Client: What chemical problem does this site on the RNA-binding S4 domain-containing protein from Acuticoccus pose for a nanobody?

The target sequence is: MADDATGQRLDKWLCYARFAKTRTVAQALVEGGKVRVNRVKITQPSRTVRTDDVLTIRLPRDVRVVRVIGFSDRRVSPAETAALYVILSDDG

The starting binder is: QVQLQESGGGLVQAGGSLRLSCVASGRTEGLKTFVWFRQAPGKERKFVAAILETRTRYAESVKGRFTISRDNAKNTVHLQMNSLKPEDTAVYYCHSQDVARGISYWGKGTQVTVSS

A model of the two together, with the target as the first chain:
């Protein structure tokens, strides 16, 4: 496992960055094919995400594209998510 | 509306220093985190450094050489770059975001060229 050396499990990261309320919901998103990492669909919740990875996250009412810039050992507040990712818009 | 403007880039010899600035203007009160990215020719844009309030984070490749700081009175973020290497050559971009509104802002970039 490389999640504490250079990255973090995708399911943990999604939960801690507030894309899912719980690890179980995060796991369901990944297993359901709702998440791409660097344009590749990832269905393994344990897949490590790393700094500079670009995630596409298909939520029920939204699609979020973000670049990973940090990791937390806990679910952060909404304001603190700005330390974990930057929001990417249609600018490319 | 938010505008980010980078400055301070230029040509410098290896071992030299540069100080980049990013000035935020417009409706800046929702901007909590500032991030520097860089993009070398033909490469992907890469994380360099971030500042959220007093917390800073650096890419491993720049740790100990670069320092990010923020002057809240002037809505300005700085990147002090010391001990520059040719591999630091890139366009440097300033980024911030309004998390509450889900809006991301990018500067147009400033070129840094480090000659050997």
């Amino acid at each position: 496992m490389a999640d504490d050396a250079t990255g973090q499990r995708l399911d943990k990261w999604l939960c801690y960055a507030r894309f899912a309320k719980t690890r179980t919901v995060a796991q369901a998103l990944v297993e359901g094919g709702k998440v791409r990492v660097n344009r590749v669909k990832i269905t393994q919740p344990s897949r490590t995400v790393r700094t500079d990875d670009v995630l596409t996250i298909r939520l029920p009412r939204d699609v979020r594209v973000v670049r990973v810039i940090g990791f937390s050992d806990r679910r952060v507040s909404p304001a603190e998510t700005a330390a974990l990712y930057v929001i990417l818009s249609d600018d490319g | 509306q938010v505008q980010l403007q980078e400055s301070g880039g230029g040509l410098v010899q290896a071992g030299g220093s540069l100080r980049l600035s990013c000035v935020a203007s417009g409706r800046t009160e929702g901007l909590k985190t500032f991030v520097w990215f860089r993009q070398a020719p033909g490469k992907e844009r890469k994380f360099v450094a971030a500042i959220l309030e007093t917390r800073t984070r650096y890419a491993e490749s720049v740790k100990g050489r670069f320092t990010i700081s923020r002057d809240n009175a002037k809505n300005t973020v700085h990147l002090q770059m010391n001990s520059l290497k040719p591999e630091d050559t890139a366009v440097y971009y300033c980024h911030s975001q309004d998390v509450a509104r889900g809006i991301s802002y990018w500067g147009k970039g400033t070129q840094v060229t480090v000659s050997s």

Consultant: The site mixes nonpolar side chains, charges and exposed backbone, so a binder has to combine close packing with well-aimed hydrogen bonds. Numbering sequentially along each chain, the binder's framework residues F37, R45 and F47 meet strands and loops around target T51, R67 and I69. Its CDRs cover that loop region, a helix around target A82 and a strand ending at target I87. All the structures and binding outcomes here are computed estimates, not measurements.

Client: Should Q97N go into the affinity-maturation round?

Consultant: No, it is predicted to undermine binding severely. In CDR3, Q97 hydrogen-bonds to the backbone of target Y85 and I87 and rests against V86 and I87. Asparagine keeps the amide but is one carbon shorter, so it may not reach. The candidate has no reliable pose to confirm that.

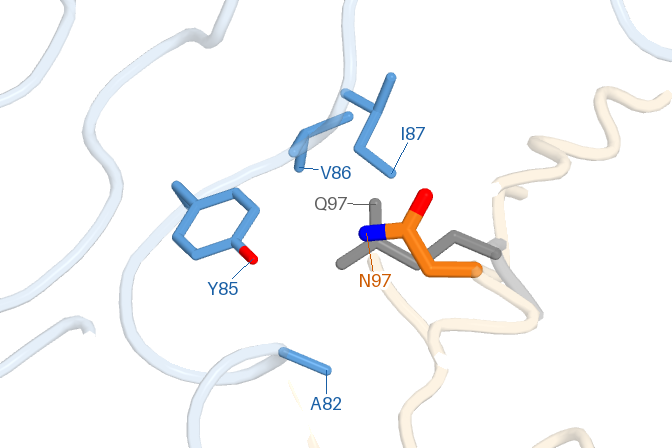
Q97N near target A82, Y85, V86 and I87, with the old side chain gray, the new one orange and target residues blue. These views use one predicted model apiece and draw its polar contacts as dashes; the discussion ignores those that don't recur across predictions.

Client: After S104V, does binding go down?

Consultant: Yes, predicted binding falls steeply. S104 in CDR3 hydrogen-bonds to the backbone of target I87. Valine has no hydroxyl, a plausible cause, though its placement is uncertain.

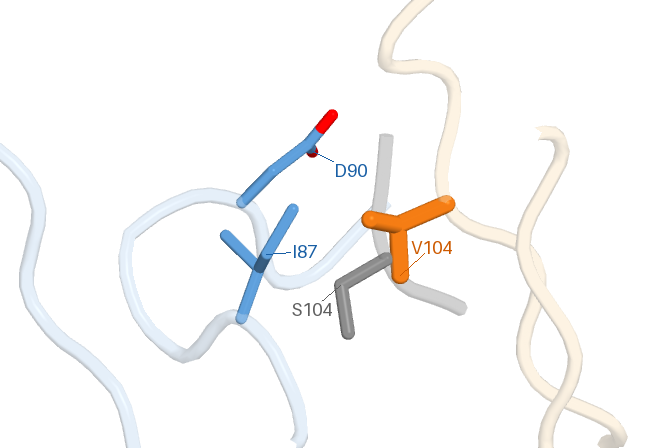
S104V beside target I87 and D90.

Client: Say we engineer T33A into the binder. Gain, loss or no real change?

Consultant: A large predicted gain. This CDR1 position sits against A82 on the target helix both before and after, so the contacts alone don't explain it. Perhaps the smaller side chain lets the helix settle more comfortably. This candidate becomes the parent, the design that further swaps build on and are compared with.

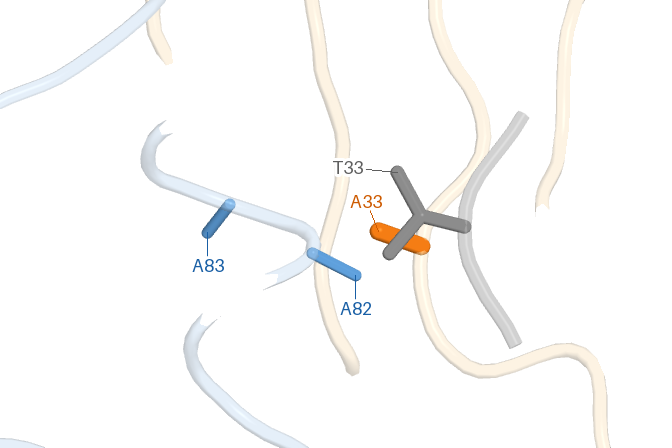
T33A beside target A82 and A83.

Client: On that parent, does Q97N belong in the maturation round?

Consultant: No, expected binding is again much weaker. The parent's Q97 still bonds to the backbone of target Y85 and I87, and asparagine again yields no dependable pose. Alanine at 33 doesn't rescue the shorter amide.

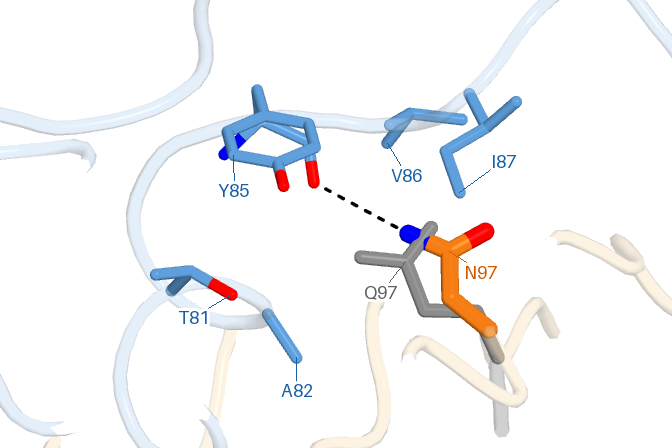
Q97N with target T81, A82, Y85, V86 and I87.

Client: Does binding drop with I103W?

Consultant: Yes, sharply in the prediction. I103 in CDR3 only grazes target I87, and tryptophan finds no lasting partner. Meanwhile, binder R57 trades its hydrogen bonds to target T51 and the I69 backbone for one to the F71 backbone. The added bulk may disturb the interface indirectly.

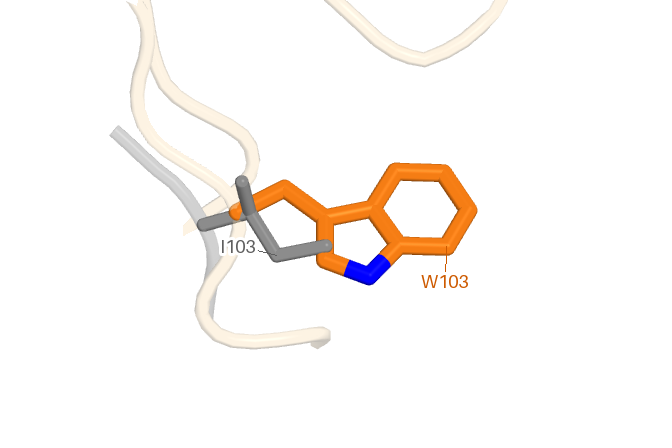
I103W, with no target residue near enough to draw.

Client: Suppose we make S104N. Gain, loss or neither?

Consultant: A large predicted loss, with no trustworthy pose. Asparagine can form hydrogen bonds, yet it fares poorly, as valine does. Serine's bond to the target I87 backbone may need a side chain that is both polar and small.

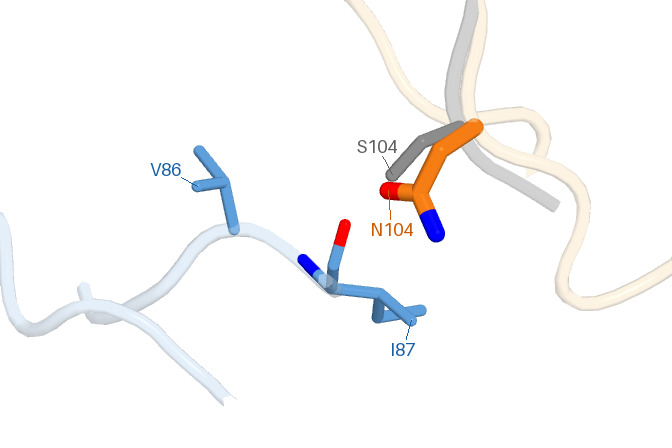
S104N laid onto the parent's pose, with target V86 and I87.

Client: Should R57Y go forward?

Consultant: No, it is expected to weaken binding greatly. R57 in CDR2 hydrogen-bonds to target T51 and the I69 backbone while lying along I69, G70 and F71. Tyrosine meets target A83 instead, and the binder shifts, parting its A33 from target A82 and its F37 from target R67. A rigid ring probably cannot follow the loop as arginine does.

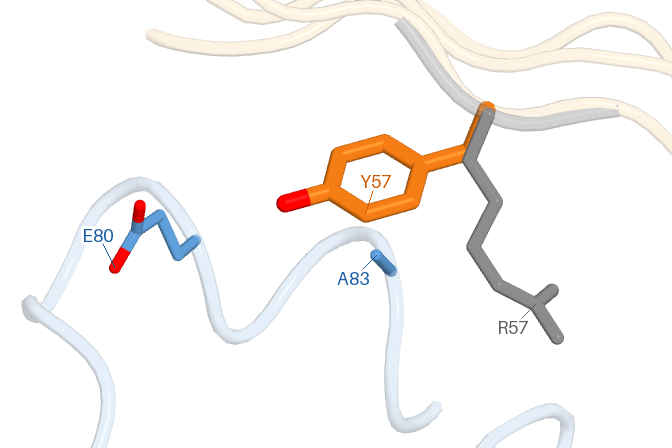
R57Y with target E80 and A83, the parent laid onto the new pose.

Client: After R55S, is binding lower?

Consultant: Yes, modelled binding is far lower. R55 in CDR2 forms a salt bridge with target E80, although it also lies near the positive target R74. Serine hardly reaches E80, and the pose moves. Salt bridges appear from binder E44 to target R67 and binder K46 to target D52, but apparently don't compensate.

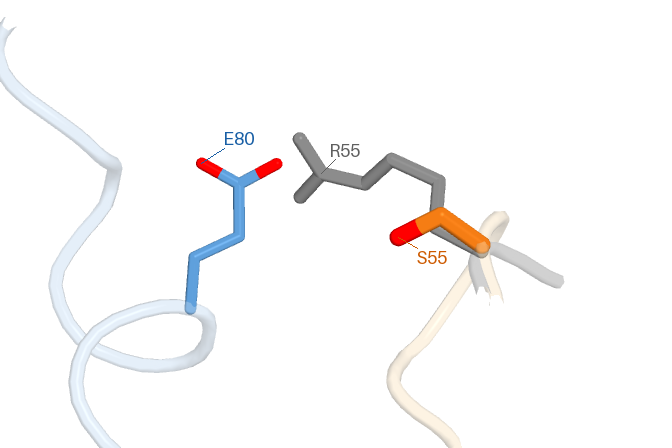
R55S with target E80, the parent laid onto the new pose.

Client: Say we introduce K32Y. Does binding gain, lose or hold?

Consultant: It loses, by the prediction. K32 in CDR1 just brushes target A79, whereas tyrosine packs against it. Closer contact brings no benefit here, and the contacts don't reveal why.

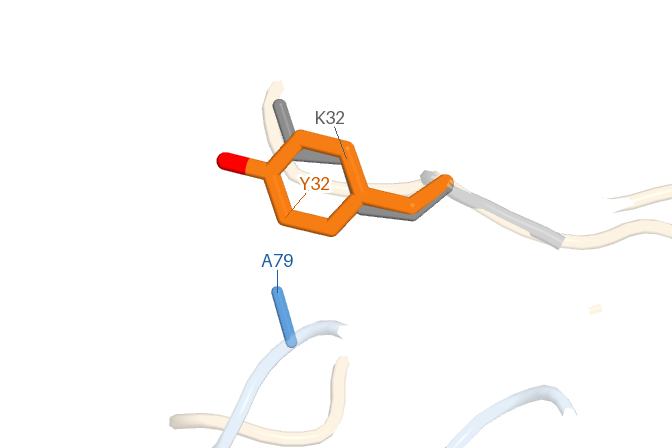
K32Y beside target A79.

Client: Is V99T one for the maturation round?

Consultant: No, computed binding suffers badly. V99 in CDR3 sits against target A82, while threonine only skims T81, A82 and I87. Binder R57 also loses its hydrogen bonds to target T51 and I69. Replacing a methyl with a hydroxyl barely changes the shape, which suggests this spot prefers a nonpolar group.

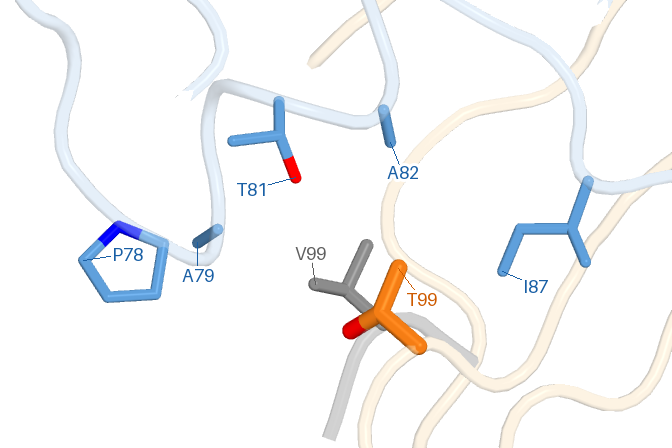
V99T with target P78, A79, T81, A82 and I87.

Client: Does A33M bring binding down?

Consultant: Yes, a long way in the model. Alanine touches only target A82, while methionine spreads over A79, E80, A82 and A83. The binder repositions, taking its F37 off target R67 and its F47 off target T51. The longer side chain seems to fit only at the framework's expense.

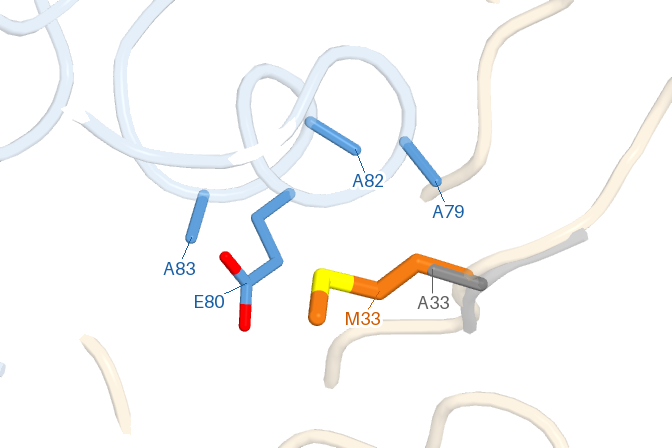
A33M with target A79, E80, A82 and A83, the parent laid onto the new pose.

Client: And if we put in R57I: gain, loss or no change?

Consultant: A predicted loss. Isoleucine's side chain cannot replace arginine's hydrogen bonds to target T51 and I69, and it makes only glancing contact with target A83. The pose shifts, and binder W106 now meets target V86, but binder A33 and F37 leave target A82 and R67 respectively.

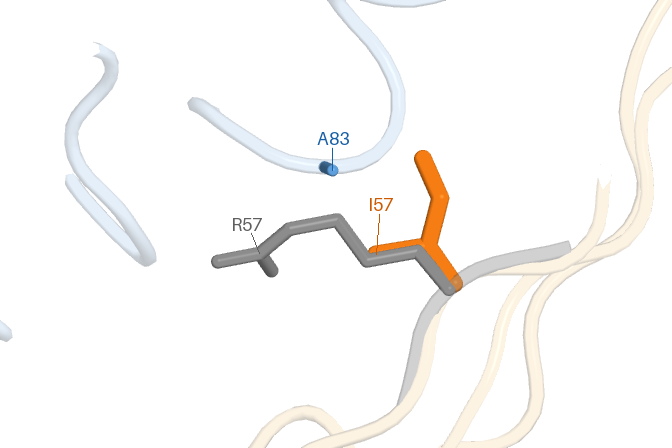
R57I with target A83, the parent laid onto the new pose.

Client: Should the round include R57K?

Consultant: No, predicted binding is much poorer, and the candidate cannot be placed with confidence. Lysine keeps the positive charge, so charge alone seems insufficient. Arginine's flat guanidinium group is probably better at bridging target T51 and the I69 backbone.

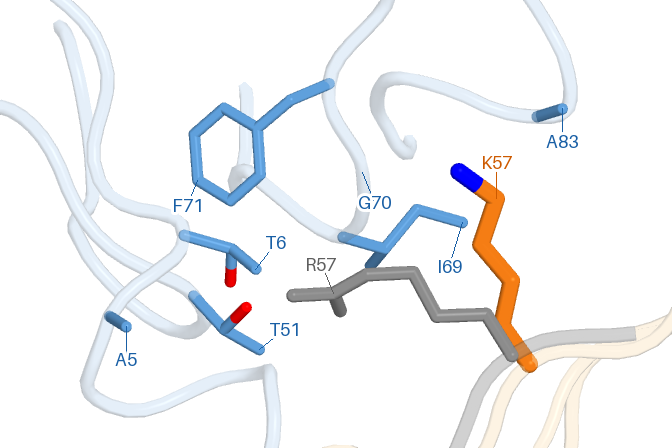
R57K with target A5, T6, T51, I69, G70, F71 and A83.

Client: With R57T, does binding fall?

Consultant: Yes, it is expected to fall heavily. Threonine scarcely touches target I69 and G70 and makes none of arginine's hydrogen bonds, probably for lack of reach. Binder F37 also comes off target I69, and binder V99 off target A82.

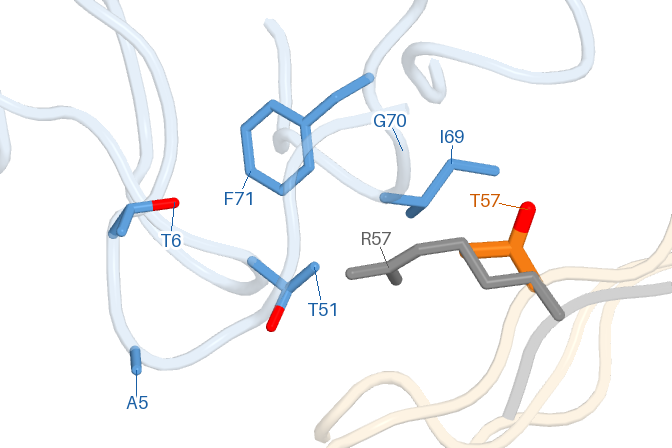
R57T with target A5, T6, T51, I69, G70 and F71.

Client: Say we swap in L52Y. Stronger, weaker or the same?

Consultant: Stronger, in the prediction. L52 in CDR2 lies against target E80 and A83. Tyrosine keeps those partners and adds A79, although binder K46 slips off target D52. The broad ring plausibly covers more of the helix face. This candidate, carrying T33A and L52Y, becomes the parent.

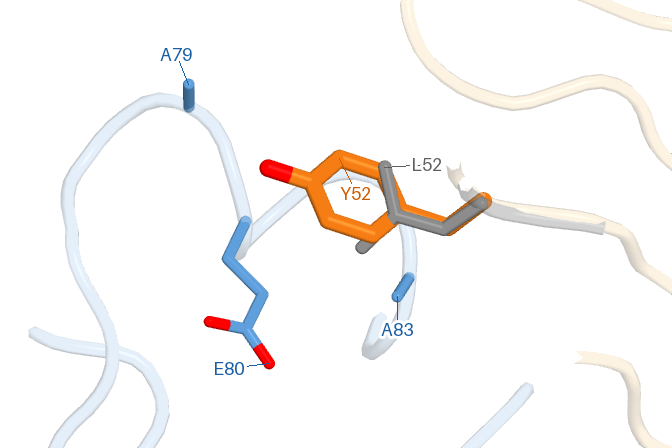
L52Y beside target A79, E80 and A83.

Client: Should A33V go into maturation?

Consultant: No, it is predicted to hurt binding considerably. Valine keeps alanine's contact with target A82 and adds A83, but binder Y52 loses target A79. Together with threonine and methionine, this suggests there is little room for anything larger than a methyl.

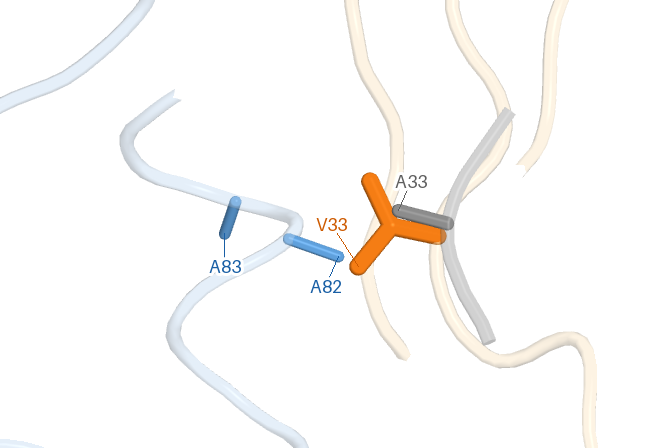
A33V beside target A82 and A83.

Client: After Y58D, does binding go down?

Consultant: No, predicted binding stays about level. Neither residue at this CDR2 position keeps steady contact with the target, which may explain the tolerance. Binder Q97 stops packing against target V86 at no evident cost. The parent stays as it is.

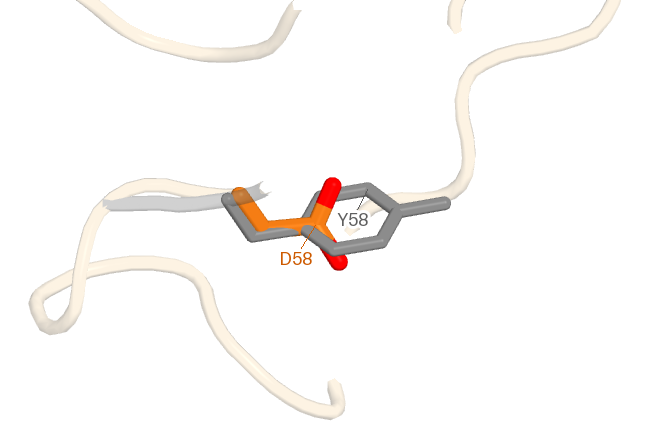
Y58D, with no target residue near enough to draw.

Client: Which design comes out best overall?

Consultant: The one carrying T33A and L52Y. Its interface is confidently modelled, and its predicted binding is far better than the starting binder's.

Its sequence is: QVQLQESGGGLVQAGGSLRLSCVASGRTEGLKAFVWFRQAPGKERKFVAAIYETRTRYAESVKGRFTISRDNAKNTVHLQMNSLKPEDTAVYYCHSQDVARGISYWGKGTQVTVSS

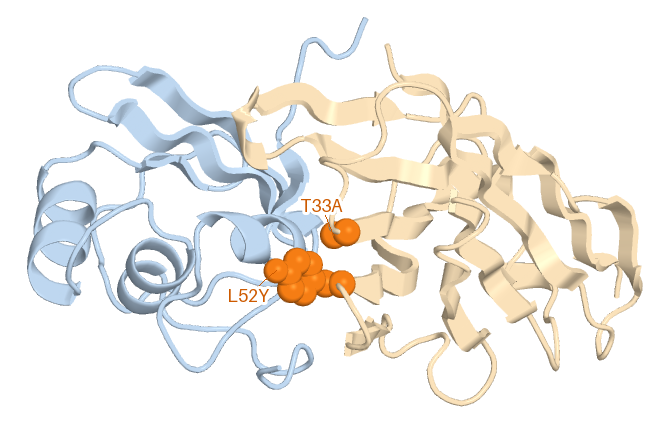
The whole final complex, with the target pale blue, the binder pale orange and the T33A and L52Y side chains as orange spheres.

Client: So what does this target want from a binder?

Consultant: Against the target helix, the predictions favor a tiny side chain at binder position 33 and nonpolar V99, both meeting target A82. They also favor aromatic Y52 across target A79, E80 and A83, and positive R55 paired with target E80.

At the target loops, they favor arginine at binder position 57 over every replacement tried. It hydrogen-bonds to target T51 and the I69 backbone, and in the final design also forms a salt bridge with target D4. Along the strand from target Y85 to I87, they favor the long amide of binder Q97 and the small hydroxyl of binder S104 as backbone partners. Binder F37, F47 and H95 supply packing and R45 a backbone hydrogen bond, though no swap tests them.

The predictions argue against enlarging binder position 33, shortening 97, making 99 polar or replacing R55, R57 or S104, and against tyrosine at 32 or tryptophan at 103. Extra local contact is a poor guide here, so check what a swap does to the rest of the interface.